The target is Activator of Hsp90 ATPase homologue 1/2-like C-terminal domain-containing protein.

Target sequence: MDTLDITRTIDINAPIQRVWDALTKAELIAQWFGDEAELEAIPGGTGFFGWNAHGKFRVVVESADAPHTLVYRWAHREADADPTPENSTVVRFELTEIEGGTRLDLCEKGFENLADPQTAQAENTGGWAAELDDLVAYLQVSM

Starting nanobody, numbered sequentially along the chain: EVQLVESGGGLVQAGGSLRLSCVASGITFRLKEMAWYRQPPGNERDWVATITHFFTKYADSVKGRFTVSRDNAKNTLYLQMNSLEPEDTATYYCWDGRRKIWGQGTLVTVSS

In silico complex, binder last:
């Protein structure tokens, strides 16, 4: 039983391809998530998510099945470092078409391997709540 | 036009605590990268702390004593200052890193 995992489900009033592009195209990621991004959204692809004040946090894509499934390992605990179990978690997005839009399911696992698991889990829980709200707002205003 | 207004400054004894607030008005998008800076009398403005949605970072001189936090629903940034020292005497400024806007500042004086 993984009590530290993060799960969230949101429904977005946007077509699945628009949501997919916002998760996978670097220039669109940067509009709602951090300050800058690079991402090669294919299995084994690499990139980073950057915050000007905190640095660049490397990402390795584990799977990408457009437009439904994106899984990546994100080294959010250590800027400019290759992902390891001790500095990273695995983030999974599942997109499903629904009436009037897209359902996005987020799951993040691996907090138990971090130096301060409860703190990291709490920080990322708050972070995803805020950033997913930004994603929804971006998709509502953006054409 | 976005404006940042700090409050909560004042005179406090060494070892005491204060909580500063920074309220943003005129916001059409949510606050993202925010920071606190301080300017001691006769000195340059120094970085204190930065907060984004996922991360916080503190200057070494305040780690363990100061905590930055935010309430996104109220567009408000907070700085909880504990175990204050005379060296913490300064005007404290709120900074929006995306919009590159400063607040007007709030004075904190720590007496020995």
């Amino acid at each position: 039983m993984d009590t530290l995992d993060i799960t969230r489900t949101i429904d977005i009033n946007a077509p699945i391809q628009r949501v997919w592009d916002a998760l996978t195209k670097a220039e669109l990621i940067a509009q709602w998530f951090g300050d800058e991004a690079e991402l090669e959204a294919i299995p084994g692809g690499t990139g980073f998510f950057g915050w000007n004040a905190h640095g660049k946090f490397r990402v390795v894509v584990e799977s990408a099945d457009a437009p439904h499934t994106l899984v990546y390992r994100w080294a959010h605990r250590e800027a400019d470092a290759d992902p390891t179990p001790e500095n990273s978690t695995v983030v999974r997005f599942e997109l499903t078409e629904i009436e009037g839009g897209t359902r996005l399911d987020l799951c993040e696992k691996g907090f138990e391997n971090l130096a301060d698991p409860q703190t990291a889990q709490a920080e990322n829980t708050g972070g995803w709540a805020a950033e997913l709200d930004d994603l929804v707002a971006y998709l509502q205003v953006s054409m | 036009e976005v404006q940042l207004v700090e409050s909560g400054g004042g005179l406090v004894q060494a070892g005491g605590s204060l909580r500063l607030s920074c309220v943003a008005s005129g916001i059409t998008f949510r606050l993202k990268e925010m920071a606190w800076y301080r300017q001691p009398p006769g000195n340059e403005r120094d970085w204190v702390a930065t907060i984004t949605h996922f991360f916080t970072k503190y200057a070494d001189s305040v780690k363990g004593r100061f905590t930055v936090s935010r309430d996104n629903a109220k567009n408000t940034l907070y700085l909880q200052m504990n175990s204050l020292e005379p060296e913490d005497t300064a005007t404290y400024y709120c900074w929006d890193g995306r919009r590159k806007i400063w607040g007007q500042g709030t004075l904190v004086t720590v007496s020995s």

All structures and binding outcomes here were predicted by computer, and none was measured.

## Design 1: Arg30Asn and Phe54Leu

With Arg30Asn and Phe54Leu, the nanobody ranked far below the starting sequence, which remained the baseline. Arg30, in binding loop CDR1, had formed a salt bridge with the target's Asp133. Phe54, in CDR2, had nestled among the target's aromatic Phe33, Trp51, Trp74 and Trp128. The variant could not be placed reliably, so either change might have been responsible.

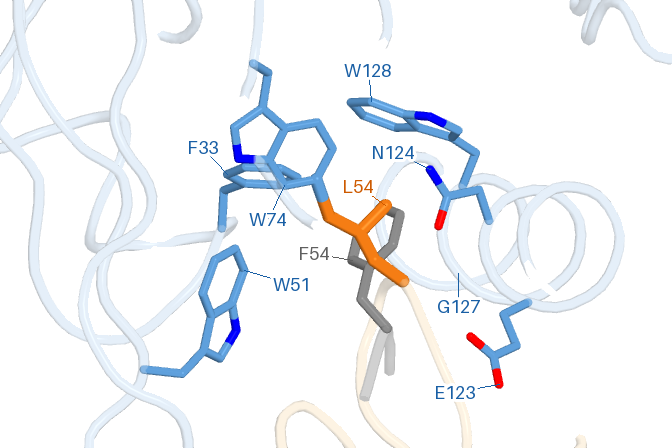
Phe54Leu, with the old side chain gray, the new one orange, and target residues including Phe33, Trp74 and Trp128 blue. The close-ups each come from a single predicted structure, whose polar contacts are dashed; some don't hold up in repeat predictions, and the text doesn't count them.

## Design 2: Thr52Ser and Lys57Tyr

The CDR2 changes Thr52Ser and Lys57Tyr were predicted to diminish binding sharply. Thr52 had rested against the target's Trp51 and hydrogen-bonded to its His54, while Lys57 only grazed the surface. Serine lacks threonine's methyl group and tyrosine adds a bulky ring, but without a dependable structure the cause stayed open.

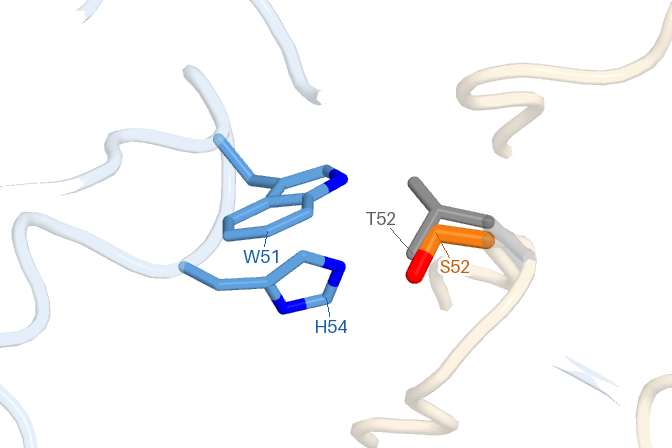
Thr52Ser beside the target's Trp51 and His54.

## Design 3: Arg30Asn and Phe54Gln

Pairing Arg30Asn with Phe54Gln had a strongly negative predicted effect. Again, no convincing binding arrangement emerged. A polar amide probably suits the target's aromatic pocket poorly, though removing the binder's Arg30 charge may also have mattered.

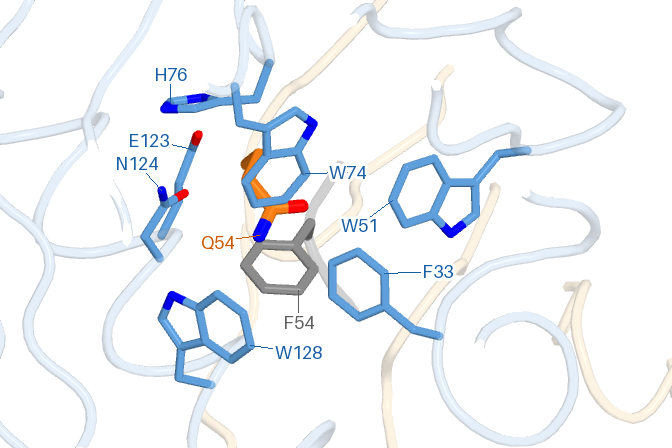
Phe54Gln among the target's Phe33, Trp51, Trp74 and Trp128.

## Design 4: Met34Leu and Phe55Trp

Met34Leu and Phe55Trp together ranked higher and became the new baseline. In CDR2, Phe55 had touched the target's Trp51, His54, Phe57 and His76. Tryptophan exchanged the His76 contact for Trp74 and Glu123, while the binder's Arg98 lost its salt bridge to target Asp35.

The broader ring plausibly covered this aromatic patch better. Binder residue 34 made no consistent contact before or after, but an indirect contribution from leucine could not be excluded.

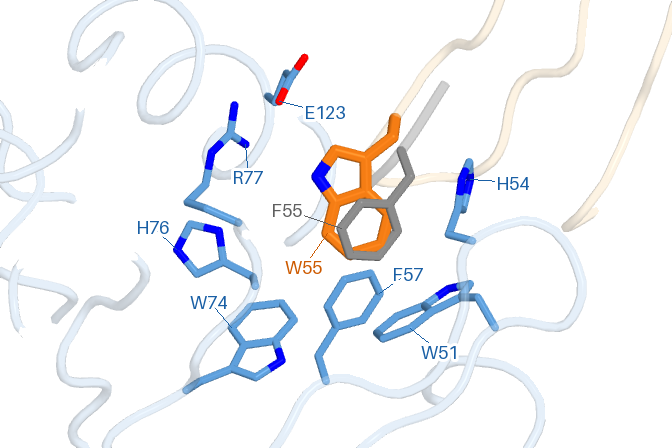
Phe55Trp with the target's Trp51, His54, Trp74 and Glu123.

## Design 5: Phe54Tyr

On its own, Phe54Tyr ranked far lower than the new baseline. Tyrosine adds only a hydroxyl to the ring that had sat in the target's aromatic pocket, yet no trustworthy complex resulted. The pocket may lack the room or a hydrogen-bond partner for that group.

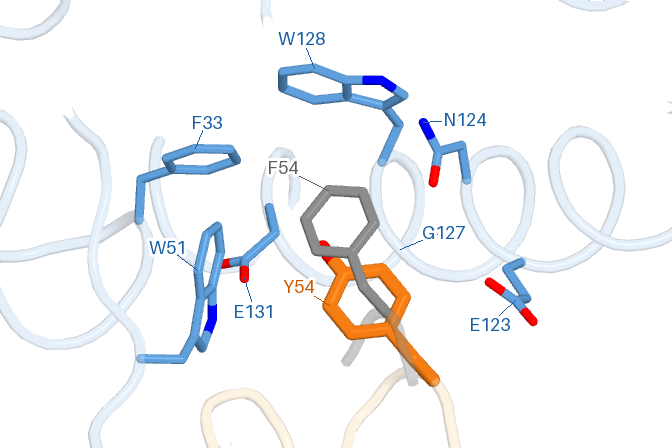
Phe54Tyr near the target's Phe33, Trp51, Asn124 and Trp128.

## Design 6: Phe54Arg

The predicted effect of Phe54Arg was strongly negative. Arginine gained a hydrogen bond to the target's Asn124 and a salt bridge to Glu131, but no longer touched Trp51 or Gly127. The binder's Lys32 also lost its salt bridges to target Glu131 and Asp134. The new polar contacts apparently could not make up for the missing ring and its disturbed neighbors.

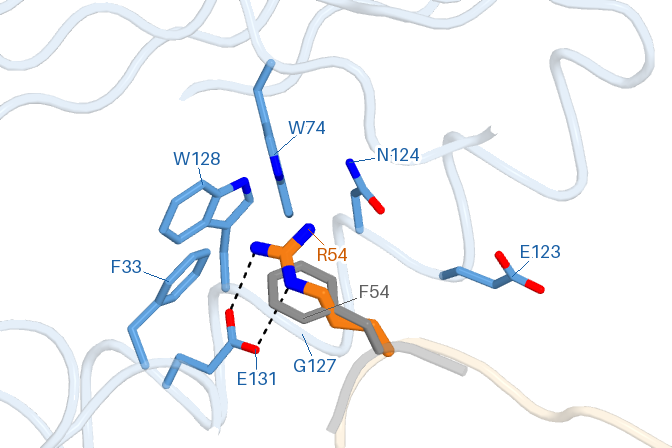
Phe54Arg with the target's Trp74, Asn124, Trp128 and Glu131.

## Design 7: Glu33Ser

Glu33Ser was predicted to boost binding and joined the baseline. The CDR1 glutamate had held a negative charge close to the target's Asp35, itself negative. Serine instead hydrogen-bonded to Asp35 and the backbone of target Asn52 and Ala53, and fitted against Trp51. The binder's Thr50 also reached the Ala53 backbone, although its Thr52 let go of target His54. The gain likely came from replacing repulsion with a small, well-placed hydroxyl.

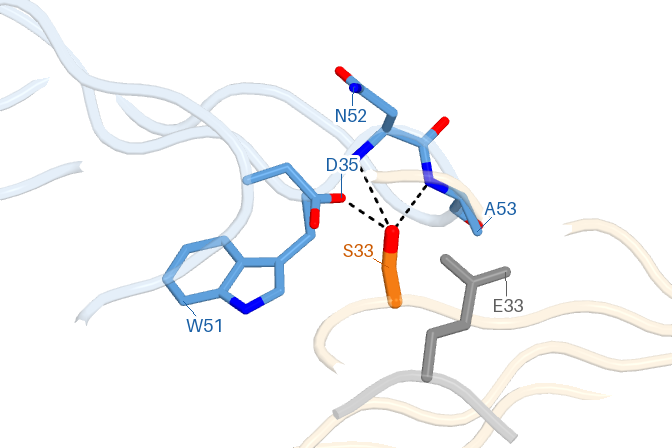
Glu33Ser beside the target's Asp35, Trp51, Asn52 and Ala53.

## Design 8: Ser33Thr and Gly97His

Combining Ser33Thr with Gly97His left the design ranked far lower. Threonine kept the hydrogen bond to target Asp35 but lost those to the Asn52 and Ala53 backbone. In CDR3, histidine lay against target Asp35 and Asn52, without the backbone bond glycine had made to Asn52. Added bulk at either position may have prevented a close approach to this target loop.

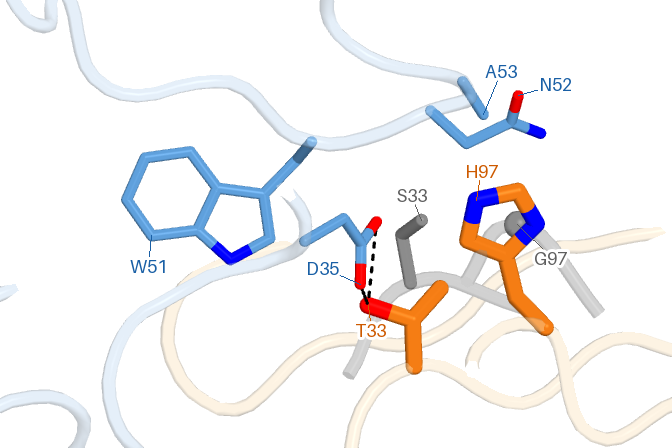
Ser33Thr and Gly97His with the target's Asp35, Asn52 and Ala53.

## Design 9: Arg30Lys and Ser33His

Arg30Lys with Ser33His had a roughly neutral predicted effect, and the baseline stood. Arg30 had been leaning on target Asp134, which lysine only brushed. His33 preserved the hydrogen bond to target Asp35 and the contact with Trp51, but not serine's bonds to the target backbone. New contacts elsewhere, including one from binder Arg98 to the backbone of target Gln31, may have compensated.

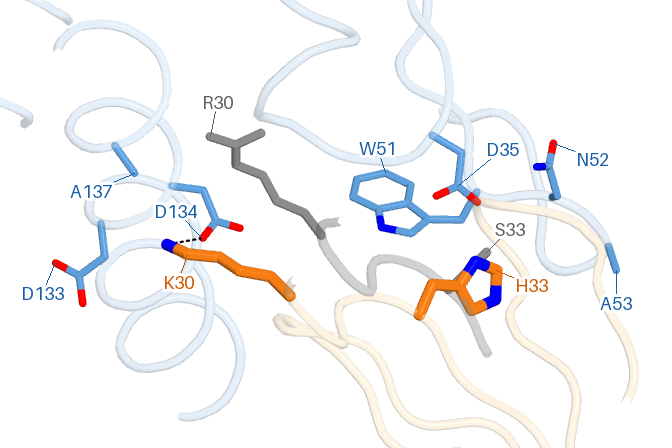
Ser33His and Arg30Lys with the target's Asp35, Trp51, Asp133 and Asp134.

## Design 10: Lys57Gln and Gly97Leu

Lys57Gln plus Gly97Leu was predicted to diminish binding greatly. Glutamine added a hydrogen bond to target His54, which lysine had simply touched. Leucine met target Ala53 but gave up glycine's bond to Asn52, and the binder's Ser33 lost its hold on that loop's backbone. Crowding by leucine is plausible, though it was not tested alone.

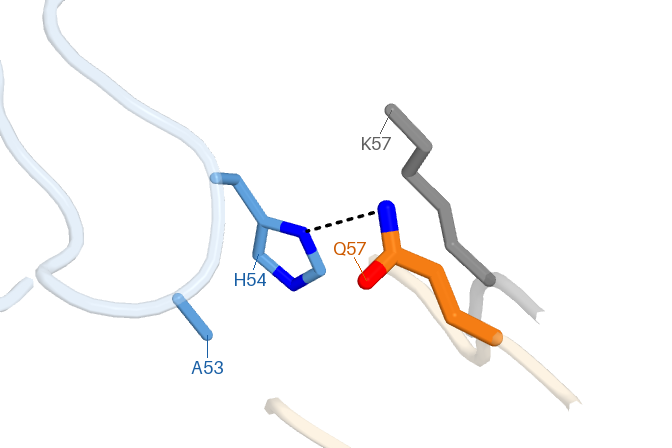
Lys57Gln next to the target's Ala53 and His54.

## Design 11: Lys32Arg and Ser33Leu

The adjacent CDR1 changes Lys32Arg and Ser33Leu ranked far below the baseline. Arginine bonded more widely to the target's backbone but lost lysine's salt bridges to Glu131 and Asp134. Leucine still touched target Trp51, with none of serine's hydrogen bonds. Either loss could explain the drop, and keeping the charge at binder position 32 had not preserved its partners.

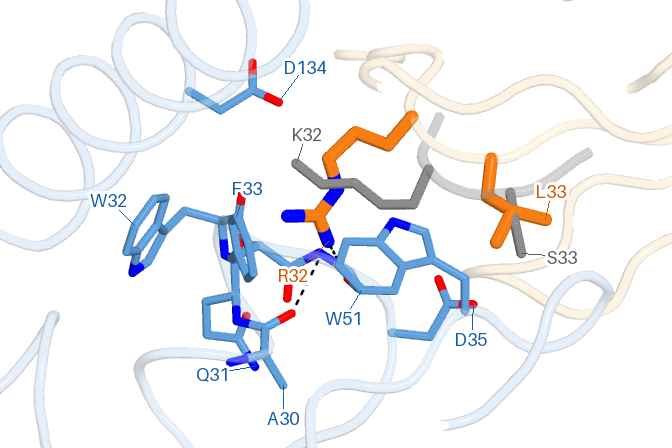
Lys32Arg and Ser33Leu with the target's Trp32, Asp35, Trp51 and Asp134.

## Design 12: Ser33Thr and Thr52Ser

For Ser33Thr with Thr52Ser, the predicted effect was negative. Thr33 only skimmed the target's Asp35, Trp51 and Ala53, where serine had been closely engaged. Ser52 traded contact with target Trp51 for a hydrogen bond to His54. Adding one methyl group and removing another seemed enough to loosen the fit.

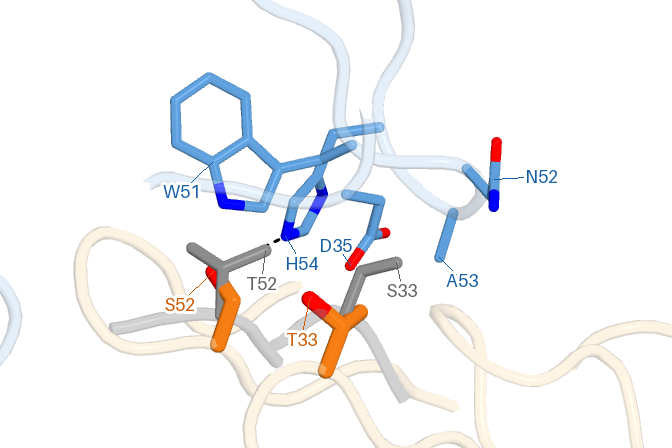
Ser33Thr and Thr52Ser near the target's Asp35, Trp51 and His54.

## Design 13: Thr28Ser and Ser33Glu

The design carrying Thr28Ser and Ser33Glu ranked lower. Binder residue 28 had no lasting target contact in either form. Glutamate gave up serine's hydrogen bonds and returned a negative charge to the vicinity of target Asp35, making it the likelier cause and echoing Design 7 in reverse.

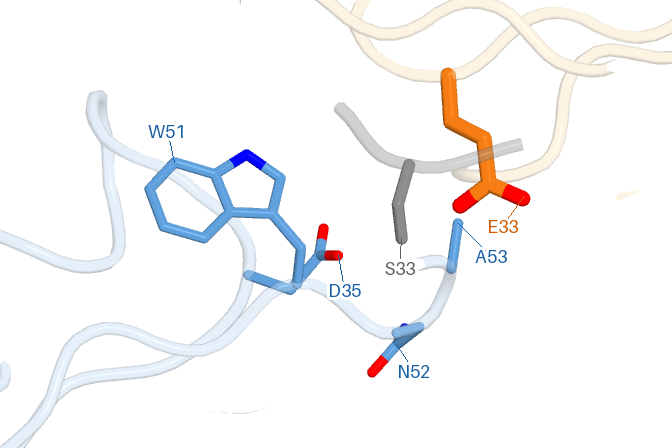
Ser33Glu beside the target's Asp35, Asn52 and Ala53.

## Design 14: Ser33Trp and His53Arg

Introducing Ser33Trp and His53Arg was predicted to diminish binding severely. In CDR2, His53 had lain against the target's helical Ala130 and Glu131 and hydrogen-bonded to Asp134. Arginine might have spoiled that fit, or tryptophan might have overfilled serine's site, but the modelled complex was too uncertain to say.

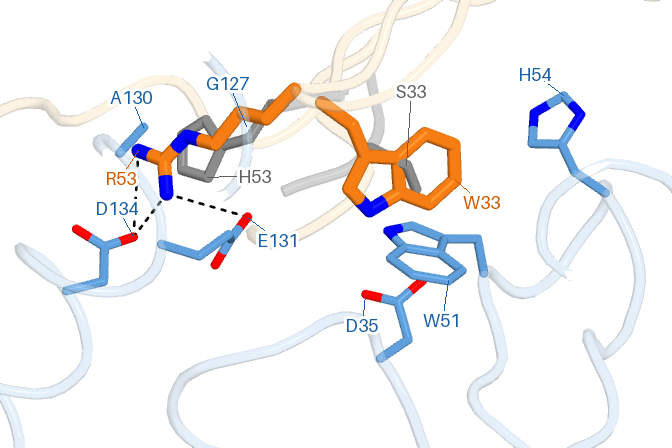
His53Arg and Ser33Trp with the target's Asp35, Trp51, Glu131 and Asp134.

## Design 15: Phe54Met and Arg98Met

Phe54Met and Arg98Met had a large negative predicted effect. Met54 stayed in the target's pocket but lost touch with Trp51, Asn124 and Glu131. In CDR3, Met98 lacked arginine's hydrogen bonds to the backbone of target Ala30 and Asp35. A flexible, nonpolar chain probably substituted poorly for the flat ring, the hydrogen-bond donor, or both.

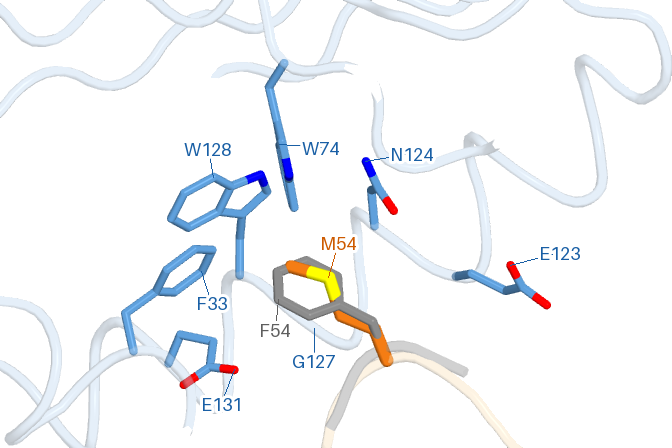
Phe54Met among the target's Phe33, Trp74, Gly127 and Trp128.

## Design 16: Ser33Ile and Lys57Gln

Ser33Ile alongside Lys57Gln ranked much lower. Isoleucine pressed against the target's Gly34, Asp35 and Trp51 without serine's hydrogen bonds, while glutamine again bonded to target His54. Covering a charged aspartate with a hydrocarbon side chain was probably costly, though losing the binder's Lys57 could have contributed.

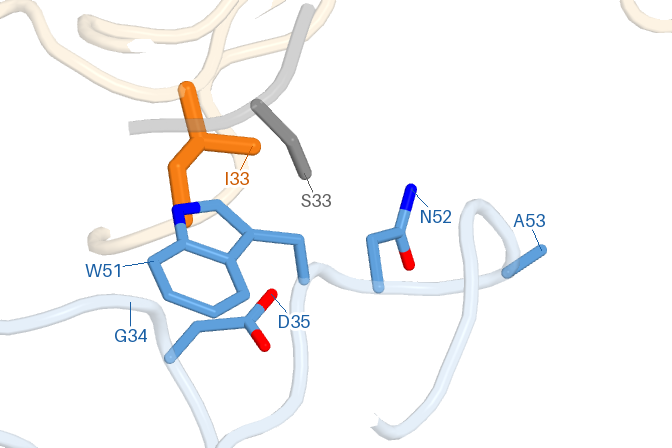
Ser33Ile with the target's Gly34, Asp35 and Trp51.

## Design 17: Arg30Trp and Phe54Arg

Together, Arg30Trp and Phe54Arg were predicted to diminish binding steeply. Trp30 retained the contact with target Asp134. Arg54 again found the target's Asn124 and Glu131, but lost phenylalanine's contacts with Phe33, Trp51 and Trp128. Since Phe54Arg alone had also ranked far lower, it was probably the main cause.

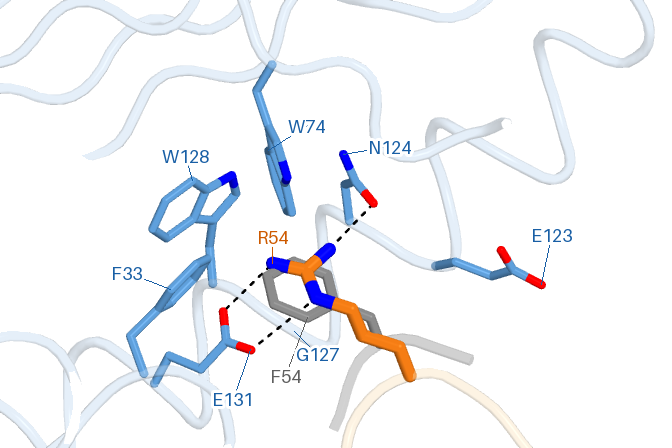
Phe54Arg near the target's Phe33, Trp74, Asn124 and Glu131.

## The best design

Design 7, carrying Glu33Ser, Met34Leu and Phe55Trp, was the best overall. It ranked far higher than the start, with a confidently predicted interface.

Final sequence: EVQLVESGGGLVQAGGSLRLSCVASGITFRLKSLAWYRQPPGNERDWVATITHFWTKYADSVKGRFTVSRDNAKNTLYLQMNSLEPEDTATYYCWDGRRKIWGQGTLVTVSS

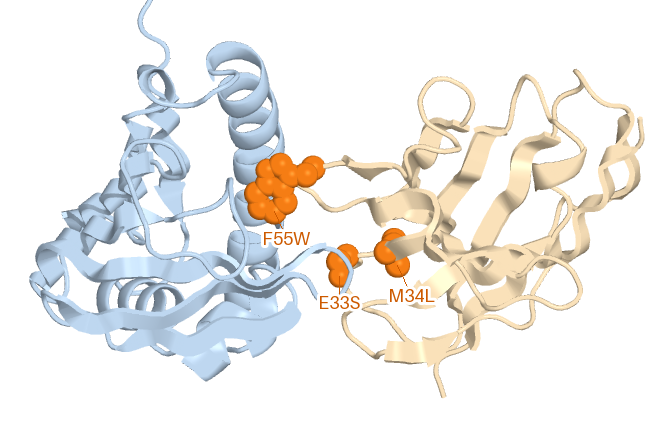
The final complex, with the target pale blue, the binder pale orange and side chains that differ from the start as orange spheres.

## What the predictions favor

The predictions favor a pair of aromatic side chains in CDR2: phenylalanine at 54, in the pocket lined by the target's Phe33, Trp51, Trp74 and Trp128, and tryptophan at 55, which was tested only together with Leu34. Every design replacing Phe54 ranked far lower, even with tyrosine.

In CDR1, they favor Lys32 to pair with the target's Glu131 and Asp134, and a polar residue at 33 that can hydrogen-bond to target Asp35. Serine also reached the target's loop backbone, while histidine ranked about level in combination with Arg30Lys, so size alone is not the rule. Evidence from paired changes more tentatively supports keeping the binder's Thr52, His53, Lys57, Gly97 and Arg98.

For predicted binding, the main things to avoid are replacing the binder's Phe54, putting an acidic residue at 33 and, less certainly, placing branched or bulky nonpolar side chains at 33 or adding bulk at 97.